# Reading an interface swap by swap: a minibinder for a DUF6626 protein

A tyrosine, able to offer both an aromatic face and a hydrogen-bonding hydroxyl, marks this site on a DUF6626 family protein from Pseudomonadota. The site also includes hydrophobic side chains, a short loop and a scattering of charges. Every structure and binding outcome here is computed, not measured.

The target sequence: MNNQTALNEIYNTLSNIGVVDTKREFYIDWLNRSEGYVRYLKHNNKQPSTDALAICSSKLKHYSKLLQQKKTTKMIELASVFTTYSTKLDLMICDNSTSKWMKQMNERTERTERIERIERIERTVH

The starting 84-residue minibinder: SLPERLARQFVRRLRRRGYRFDESEQKAVDEVIDAVASGAFENEEEVLDLIEELIESEDEEFSVLLPYFYLYFLIHFDRIRLSR

This is the structural model for those sequences.
């Protein structure tokens, strides 16, 4: 599942319970992004940033904690929905970050091996 | 009043999403609006406390709308308080 799909699921849930009215409101209030962010991502064929996921996750945790303090069954059930989405976002953030540093490490290894191969060839010709 | 406007706005949002209120849900909606409209409140916490009291006072399982009202007010009061 990619970042946009996960955020769309959260948007639909928040919209169905009346918390947000439009995607514009969701991006401003829950991702701390400008009104044009949706169009920007689509135009540039990009996914929402890891920072946007983190802000959304943090806000979900905040309200989940406040709802759980009320101890009624229905409040706890609603809080559970928010915690479930927050946990999903946190796991995606970790996966995205792992992919980044593994890619960088692989690129550095390939560069080093190429340099060593060139130096070995130069030494052999000598 | 601000609480009454927020409650009516919340109901309009749900109806736009296709939410259909059965008789029990409509009664719960009306009860929240009447309570919020008729109450003299000093601060946002009193409105939240009122909604929580309504949730706790129901003998039957009412719609999940009351927790949704609570969350809606909570978010809007945070937004107003932090915008200064």
């Amino acid at each position: 599942m990619n970042n946009q799909t996960a955020l769309n699921e959260i948007y639909n849930t928040l919209s169905n319970i009346g918390v947000v009215d439009t995607k514009r409101e969701f991006y401003i209030d829950w991702l701390n992004r400008s009104e044009g962010y949706v169009r920007y991502l689509k135009h540039n064929n990009k996914q929402p940033s890891t920072d946007a996921l983190a802000i959304c996750s943090s806000k979900l945790k905040h309200y989940s904690k406040l709802l759980q303090q009320k101890k009624t069954t229905k409040m706890i059930e609603l809080a559970s929905v928010f915690t479930t989405y927050s946990t999903k976002l946190d796991l995606m953030i970790c996966d995205n970050s792992t992919s980044k540093w593994m890619k960088q490490m692989n690129e550095r290894t390939e560069r080093t091996e190429r340099i060593e191969r060139i130096e070995r060839i130069e030494r052999t010709v000598h | 009043s601000l609480p009454e406007r927020l409650a009516r706005q919340f109901v309009r949002r749900l109806r736009r999403r296709g939410y259909r209120f059965d008789e029990s849900e409509q009664k719960a909606v009306d009860e929240v609006i009447d309570a919020v409209a008729s109450g003299a409140f000093e601060n946002e916490e009193e409105v939240l406390d009122l909604i929580e009291e309504l949730i706790e006072s129901e003998d039957e399982e009412f719609s999940v709308l009351l927790p949704y009202f609570y969350l809606y007010f909570l978010i809007h009061f945070d937004r107003i308080r932090l915008s200064r």

At the outset, the binder's fourth helix lies across the target's Val19, Tyr63 and Leu78. Its first helix runs beside the target's loop from Gly18 to Asp21, and its third reaches the target's Lys70 and Met75. Each round makes one or more swaps in the binder and compares the result with the current lead, initially the starting design.

## Round 1

What is the expected binding outcome of Leu71Val? Likely comparable to the current lead, which stays.

On the binder's fourth helix, Leu71 touches the target's Val19, Tyr63, Leu78 and Phe82. The shorter valine gives up Val19 and Tyr63 but picks up Leu67, suggesting that this hydrophobic patch does not need leucine's full reach.

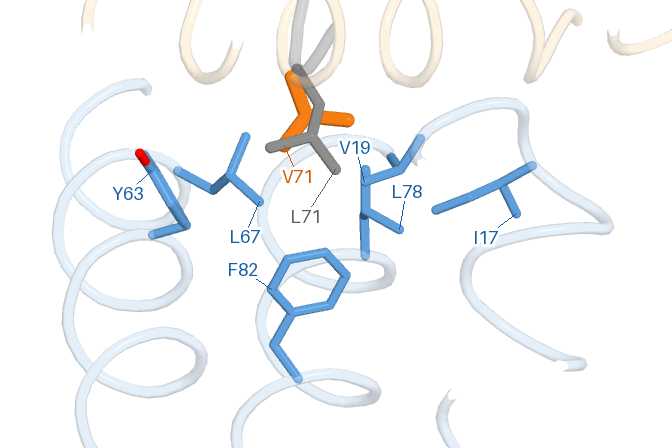
Leu71Val near the target's Val19, Tyr63, Leu78 and Phe82, with the old side chain gray, the new one orange and target residues blue. The close-ups each come from a single predicted structure, whose polar contacts are dashed; the text counts only contacts that most of the models share.

## Round 2

Does Glu52Asp + Leu71Lys give better predicted affinity than the current lead has? No, far poorer, and the pair is dropped.

The variant has no reliable modelled placement. Lysine would put a charge into the hydrophobic patch, while aspartate shortens the third-helix side chain that forms a salt bridge with the target's Lys70. Either could be responsible.

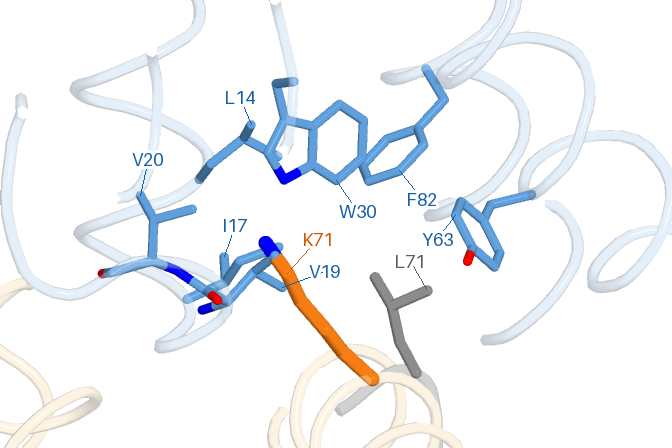
Leu71Lys, with the variant laid onto the earlier design's pose, near the target's Val19, Trp30, Tyr63 and Phe82.

## Round 3

Could Arg13Lys + Tyr70Phe give the binder a tighter hold? No, the predicted hold is looser, so neither swap is kept.

In the first helix, Lys13 keeps arginine's salt bridge to the target's Glu25 and adds one to Asp21, but loses the hydrogen bond to the Val19 backbone. In the fourth, Phe70 preserves the ring contacts but has no hydroxyl to bond with the target's Lys70. These conservative swaps each sacrifice hydrogen bonding, a plausible cause.

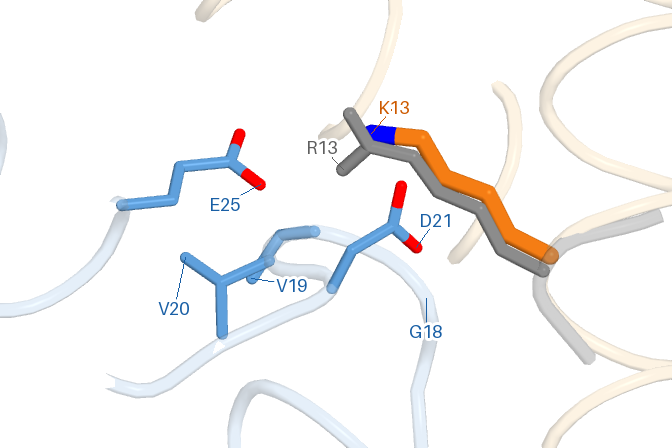
Arg13Lys beside the target's Val19, Asp21 and Glu25.

## Round 4

Which direction does predicted binding move with Phe10Ile + Tyr72Leu? Sharply downward, leaving the current lead in place.

The binder's Phe10 rests against the target's Gly18, and its Tyr72 only grazes Gly18 and Val19. The variant cannot be placed with confidence. Such light contacts hardly explain so large a change, though the rings may also support the binder's own fold.

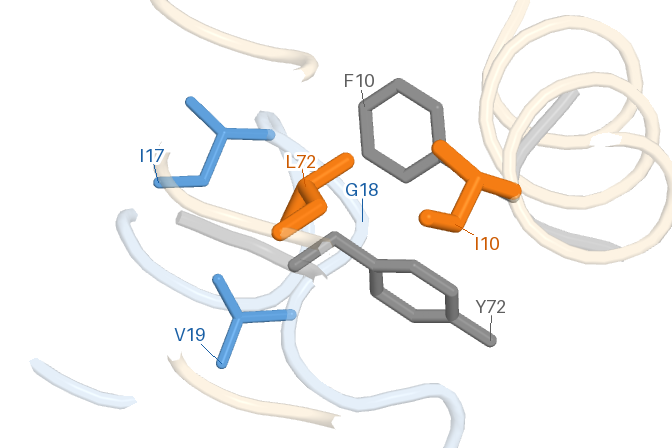
Phe10Ile + Tyr72Leu near the target's Ile17, Gly18 and Val19.

## Round 5

Should His76Gln be avoided? No, it boosts predicted binding, and this variant becomes the current lead.

Neither histidine nor glutamine at this fourth-helix position makes lasting contact with the target, so the contacts do not explain the gain. Glutamine generally suits helices better, which might help indirectly.

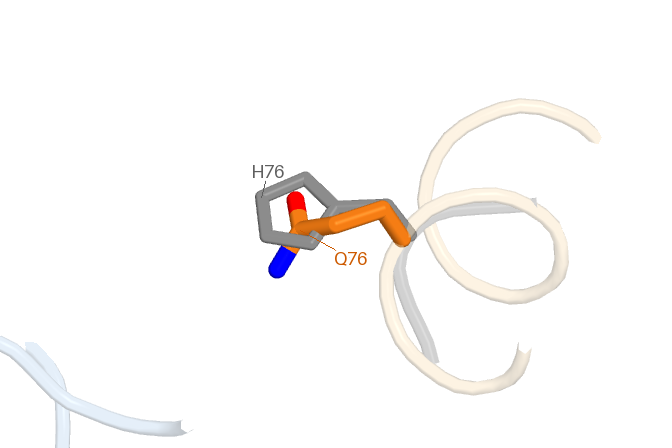
His76Gln, with no target residue close enough to be drawn.

## Round 6

How is Leu14Gly + Arg17Gly expected to compare with the current lead? Binding is likely impaired, and the swaps are set aside.

The binder's Leu14 lies against the target's Ile17 and Gly18, and its Arg17 hydrogen-bonds to Ser15. The glycines lose all of this and may also loosen the first helix. A new contact between the binder's Tyr72 and the target's Val19 evidently does not compensate.

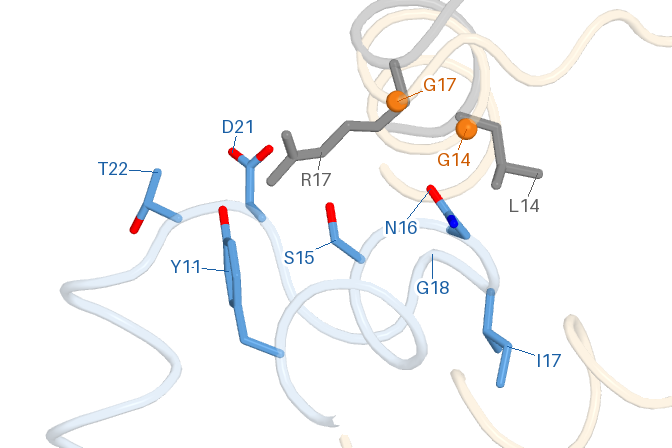
Leu14Gly + Arg17Gly beside the target's Ser15, Ile17 and Gly18.

## Round 7

Does Glu60Val + Asp78Gly improve predicted affinity? No, it is much poorer, and the current lead stands.

Glycine removes the fourth-helix aspartate that touches and hydrogen-bonds to the target's Tyr63. With valine at 60, a binder loop loses its backbone hydrogen bond to the target's Lys74. The binder's Leu14 and Tyr68 also lose hydrophobic contacts, so despite new polar bonds from the first helix, the binder seems less well seated.

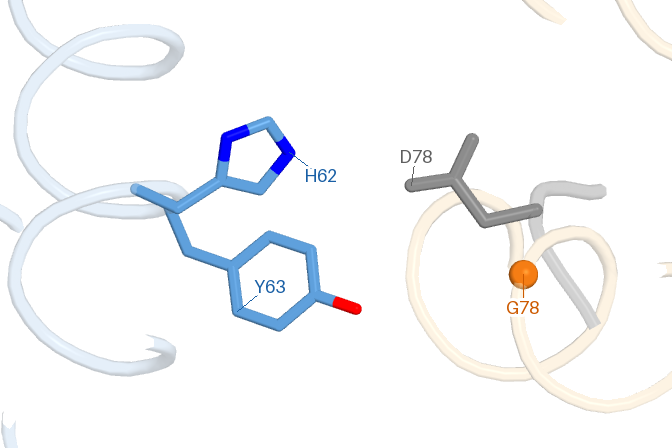
Asp78Gly beside the target's His62 and Tyr63.

## Round 8

Could Tyr70Asp tighten the binder's hold? No, a looser hold is predicted, and the tyrosine stays.

The binder's Tyr70 lies against the target's Leu67, Lys70 and Met75 and hydrogen-bonds to that lysine. Aspartate forms a salt bridge with the lysine and still touches Met75, but leaves Leu67. Nearby, the binder's Ile55 and Leu74 lose their contacts. This lone swap suggests that a charge pair cannot replace the ring's broad packing.

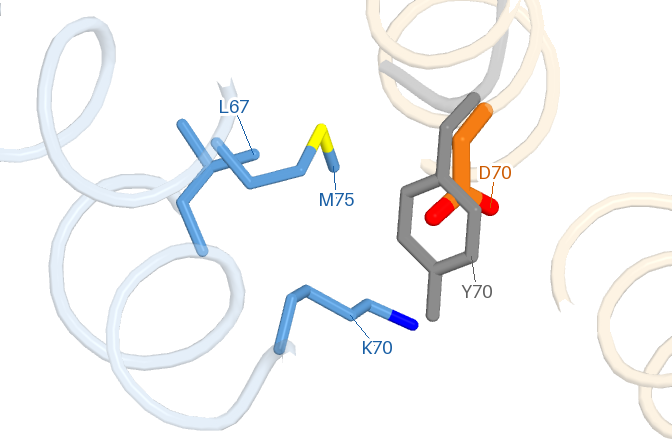
Tyr70Asp among the target's Leu67, Lys70 and Met75.

## Round 9

Which way does Ile55Met + Leu71Tyr move predicted binding? Steeply downward, so the pair is discarded.

No trustworthy bound arrangement emerges. Tyrosine may be too bulky for the patch where valine is tolerated. However, methionine also alters the third-helix side chain that meets the target's Met75, so crowding is only one possible explanation.

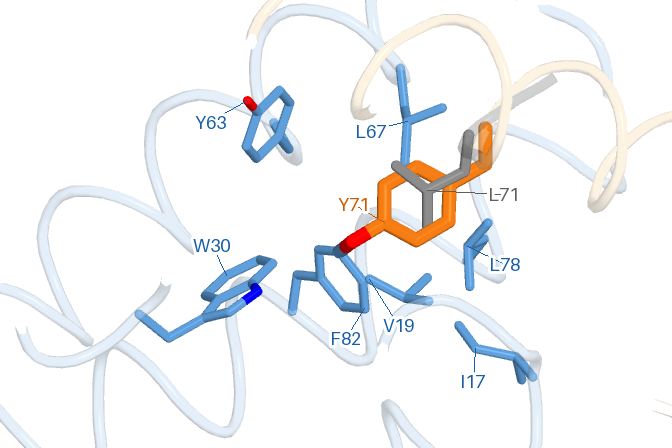
Leu71Tyr among the target's Val19, Trp30, Tyr63, Leu78 and Phe82.

## Round 10

Should Phe10Asn + Glu60Leu + Asp78Phe + Arg79Asn be avoided? As a set, yes: predicted binding drops heavily, and none is kept.

The variant's placement is uncertain. Phe78 cannot supply aspartate's hydrogen bond to the target's Tyr63, and neutral Asn79 cannot reproduce arginine's salt bridges to Glu25 and Asp29. The other swaps alter residues facing the target's Gly18 and Lys74, leaving no single culprit.

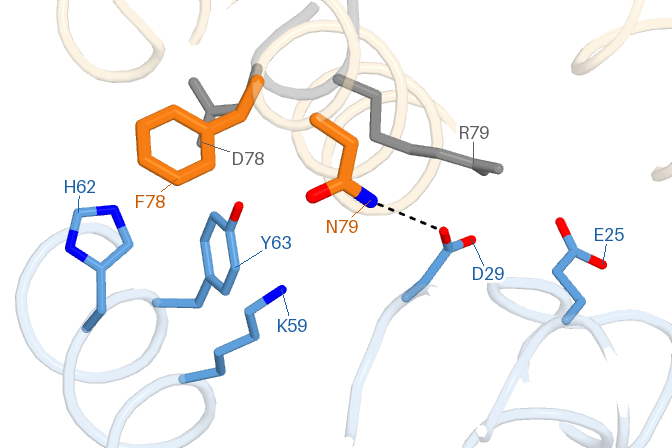
Asp78Phe + Arg79Asn near the target's Glu25, Asp29, His62 and Tyr63.

## Round 11

What outcome is expected from Arg13Val + Glu60Leu + Tyr72Lys + Leu74Ala? Binding is likely far weaker than that of the current lead, which remains.

Again, the model finds no convincing placement. Val13 lacks the charge and reach to engage the target's Glu25 and Val19 backbone, while Ala74 trims a leucine that covers Tyr63 and Leu66. The swaps at binder positions 60 and 72 may contribute too.

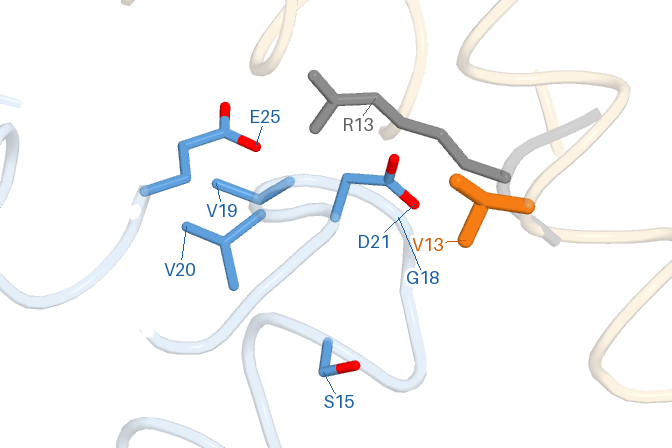
Arg13Val beside the target's Val19, Asp21 and Glu25.

## Round 12

Does Arg13Lys + Leu14Ile + Phe62Leu + Tyr68Gly bring better predicted affinity? No, far poorer, and the set is rejected.

Lys13 again misses the target's Val19 backbone, and Ile14 loses Ile17. Gly68 removes a fourth-helix ring that rests on the target's Ile17 and Leu78, while Leu62, like phenylalanine, only brushes Lys74. The binder's Arg79 also leaves the target's Glu25 and sits near the like-charged Lys59. The losses probably add up.

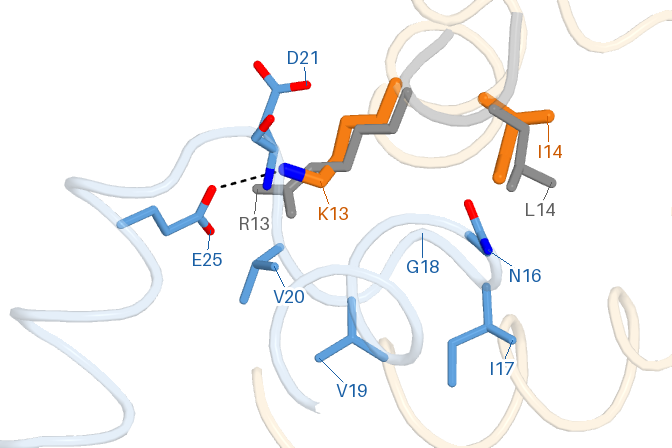
Arg13Lys + Leu14Ile near the target's Ile17, Val19, Asp21 and Glu25.

## Round 13

Could Leu14Met + Leu71Ala give a tighter hold? Yes, a tighter hold is predicted, and the variant becomes the current lead.

Met14 keeps the target's Ile17 but not Gly18. Ala71 gives up leucine's contacts and touches only the target's Leu67. Meanwhile, the binder's Arg13 gains a hydrogen bond to the Gly18 backbone, and its Ile55 and Pro67 reach the target's Thr72 and Met75, respectively. A small residue at 71 may let the surfaces settle together, though methionine could equally deserve credit.

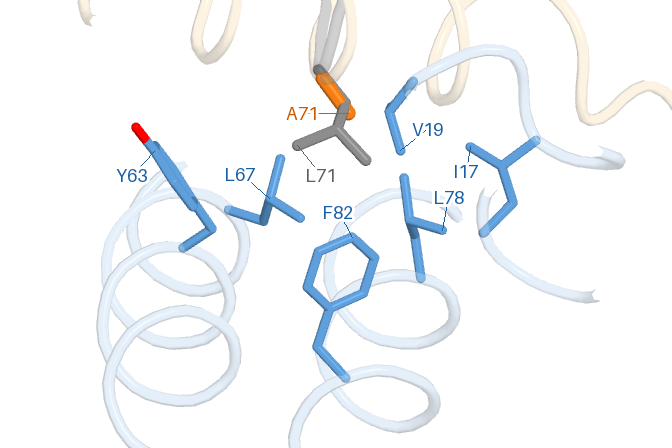
Leu71Ala near the target's Val19, Tyr63, Leu67, Leu78 and Phe82.

## Round 14

Where does predicted binding go with Ala7Val + Phe62Thr + Pro67Ser + Ser83Ala? Downward, so the current lead is unchanged.

In the fourth helix, Ser67 keeps proline's contact with the target's Lys74 but loses Met75. Thr62 no longer grazes Lys74, and binder positions 7 and 83 have no stable target contact either way. The binder's Glu60 gains a salt bridge to Lys74, but its Tyr72 leaves Val19. Reduced hydrophobic packing may outweigh the new charge pair.

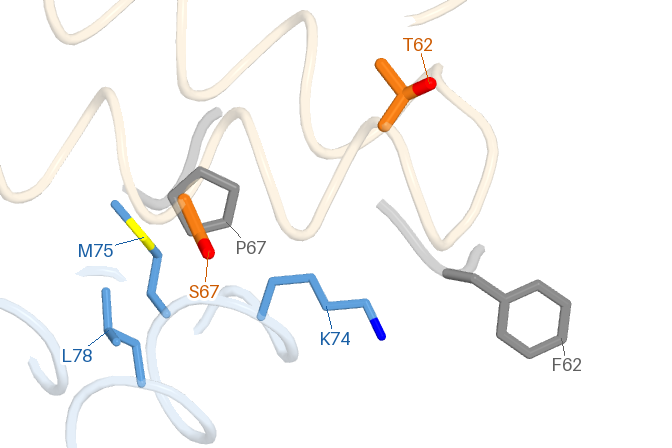
Phe62Thr + Pro67Ser near the target's Lys74, Met75 and Leu78.

## Round 15

Should Leu2Thr + Arg16Lys + Glu58Ala + Arg79Lys be avoided? No, predicted binding rises, and all four swaps enter the current lead.

The binder's Lys16 preserves the salt bridge to the target's Asp21, and its Lys79 preserves those to Glu25 and Asp29. Positions 2 and 58 make no persistent target contact before or after. The contacts leave the gain unexplained, but suggest that lysine serves these acidic partners adequately.

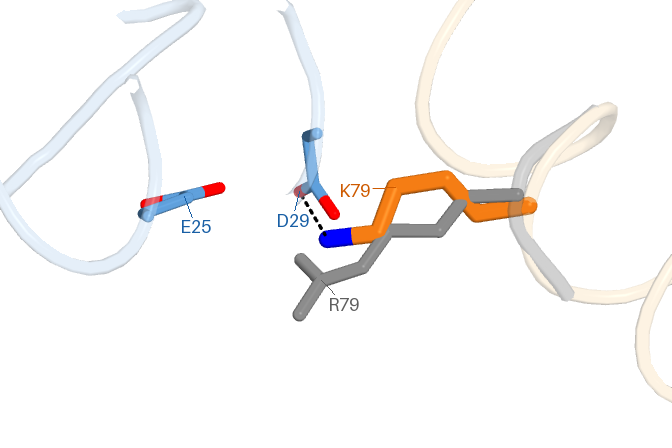
Arg79Lys facing the target's Glu25 and Asp29.

## Round 16

What is the expected effect of Arg13Tyr + Ala58Ser + Leu74Ala + Asp78Asn? Binding is likely much impaired, and nothing carries forward.

Tyr13 still touches the target's Asp21 but loses the Glu25 salt bridge and the bonds to the Gly18 and Val19 backbone. Ala74 lets go of the target's Tyr63 and Leu66. Asn78 keeps its bond to Tyr63 and adds one to His62, while Ser58 stays out of contact. Binder positions 13 and 74 are therefore the likelier causes.

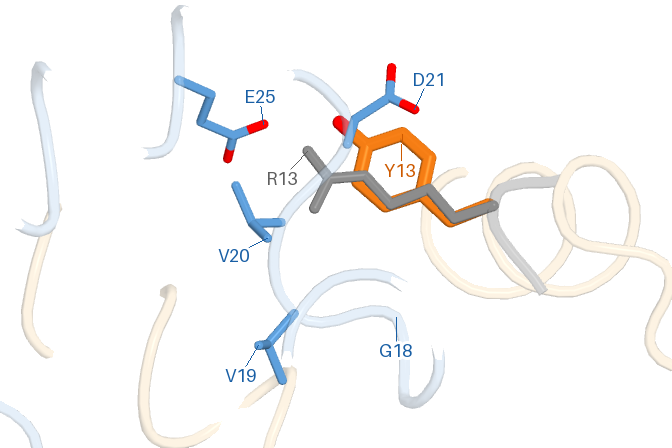
Arg13Tyr beside the target's Gly18, Val19, Asp21 and Glu25.

## Round 17

Does Ala58Tyr + Glu61Asp + Tyr72Asn + Leu74Trp raise predicted affinity above the current lead's? No, it falls far below, and the set is dropped.

The complex cannot be modelled reliably. Trp74 may crowd the target's Tyr63 and Leu66, where leucine fits, and Asn72 removes a ring that now rests on Val19. The binder's loop positions 58 and 61 have little or no target contact beforehand, but cannot be ruled out.

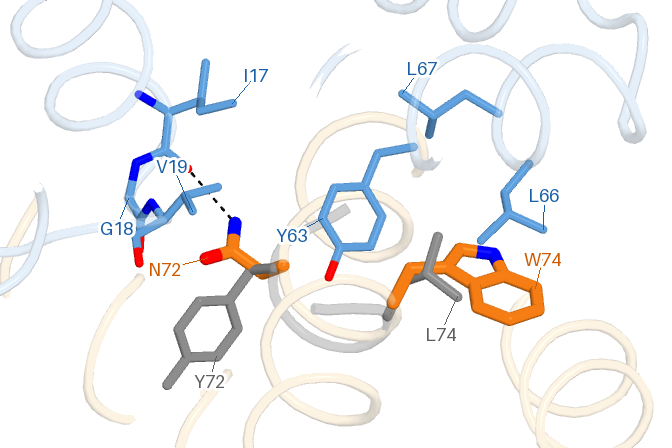
Tyr72Asn + Leu74Trp near the target's Val19, Tyr63 and Leu66.

## Round 18

Could Arg13Ala + Lys16Glu + Asp59Val + Gln76Asn strengthen the hold? No, the predicted hold is far looser, and the current lead stays.

Ala13 loses arginine's polar bonds and only skims the target's Asp21. Glu16 reverses the charge that paired with that aspartate, and the salt bridge disappears. Val59 has no target contact, and Asn76 loses only faint ones. Stripping positive charge from opposite the target's acidic residues probably matters most.

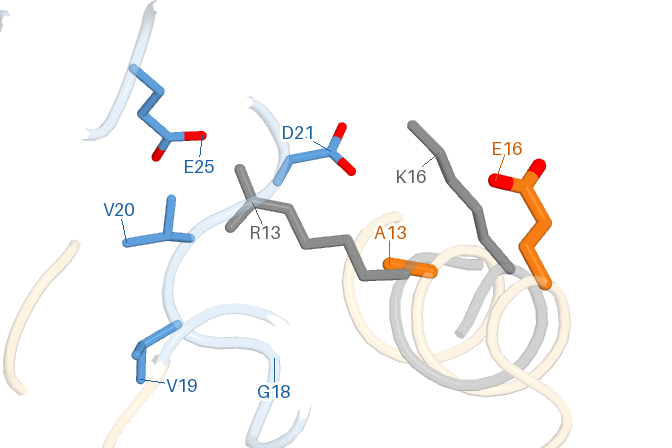
Arg13Ala + Lys16Glu near the target's Val19, Asp21 and Glu25.

## Round 19

Which direction does predicted binding take with Lys16Gln + Tyr68Asp + Tyr72Asn + Lys79Met? Strongly downward, so these swaps are not adopted.

Gln16 and Met79 forfeit the salt bridges to the target's Asp21, Glu25 and Asp29, and Asp68 loses Leu78. The binder's Glu52 also parts from the target's Lys70. Met79 reaches the target's Trp30 and Tyr63, and Asn72 trades Val19 packing for bonds to the Ile17 and Gly18 backbone, but these additions apparently fall short.

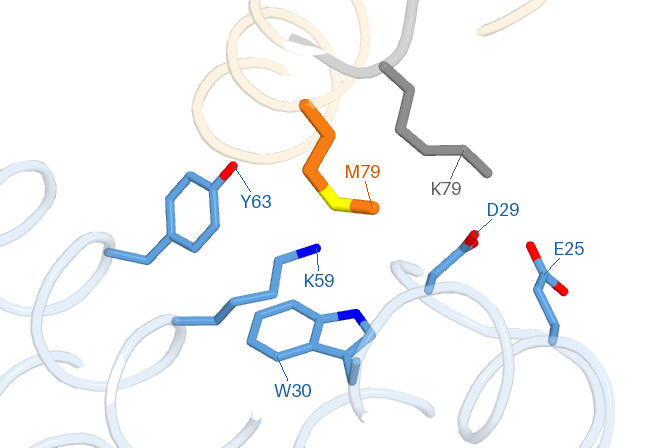
Lys79Met among the target's Glu25, Asp29, Trp30 and Tyr63.

## What this target wants from a binder

The best design is the one from round 15, carrying Leu2Thr + Leu14Met + Arg16Lys + Glu58Ala + Leu71Ala + His76Gln + Arg79Lys. It is predicted to bind far better than the start, with a confidently modelled interface.

Its sequence: STPERLARQFVRRMRKRGYRFDESEQKAVDEVIDAVASGAFENEEEVLDLIEELIESADEEFSVLLPYFYAYFLIQFDKIRLSR

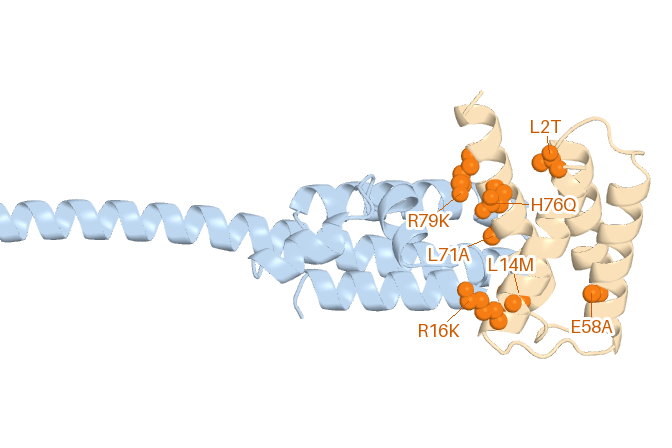
The whole final complex, with the target pale blue, the binder pale orange and side chains that differ from the start as orange spheres.

The predictions favor positive charges facing the target's Asp21, Glu25 and Asp29. Lysine serves at binder positions 16 and 79. Position 13 appears to want arginine, which also bonds to the target's loop backbone. Every variant replacing it fares worse, although always alongside other swaps.

They also favor a largely hydrophobic face on the binder's fourth helix: Pro67 against the target's Met75, Tyr68 against Ile17 and Leu78, Tyr70 against Leu67, Lys70 and Met75, Tyr72 against Val19, Leu74 against Tyr63 and Leu66, and Ile75 against Val19, Trp30 and Tyr63. Position 71 does well with a small nonpolar residue, and glutamine at 76 helps for reasons the contacts do not reveal.

Around that face, the favored design sets Met14 against the target's Ile17 and Ile55 against Met75. The binder's Asp78 hydrogen-bonds to the target's Tyr63, and its Glu52 pairs with Lys70.

The predictions argue against charge or bulk at binder position 71, glycine at contact positions, a much smaller or larger residue at 74, and neutralizing the positive residues. Most of these cautions come from combined swaps and remain inferences. The most directly supported is against trading the binder's Tyr70 for aspartate, even though that creates a salt bridge.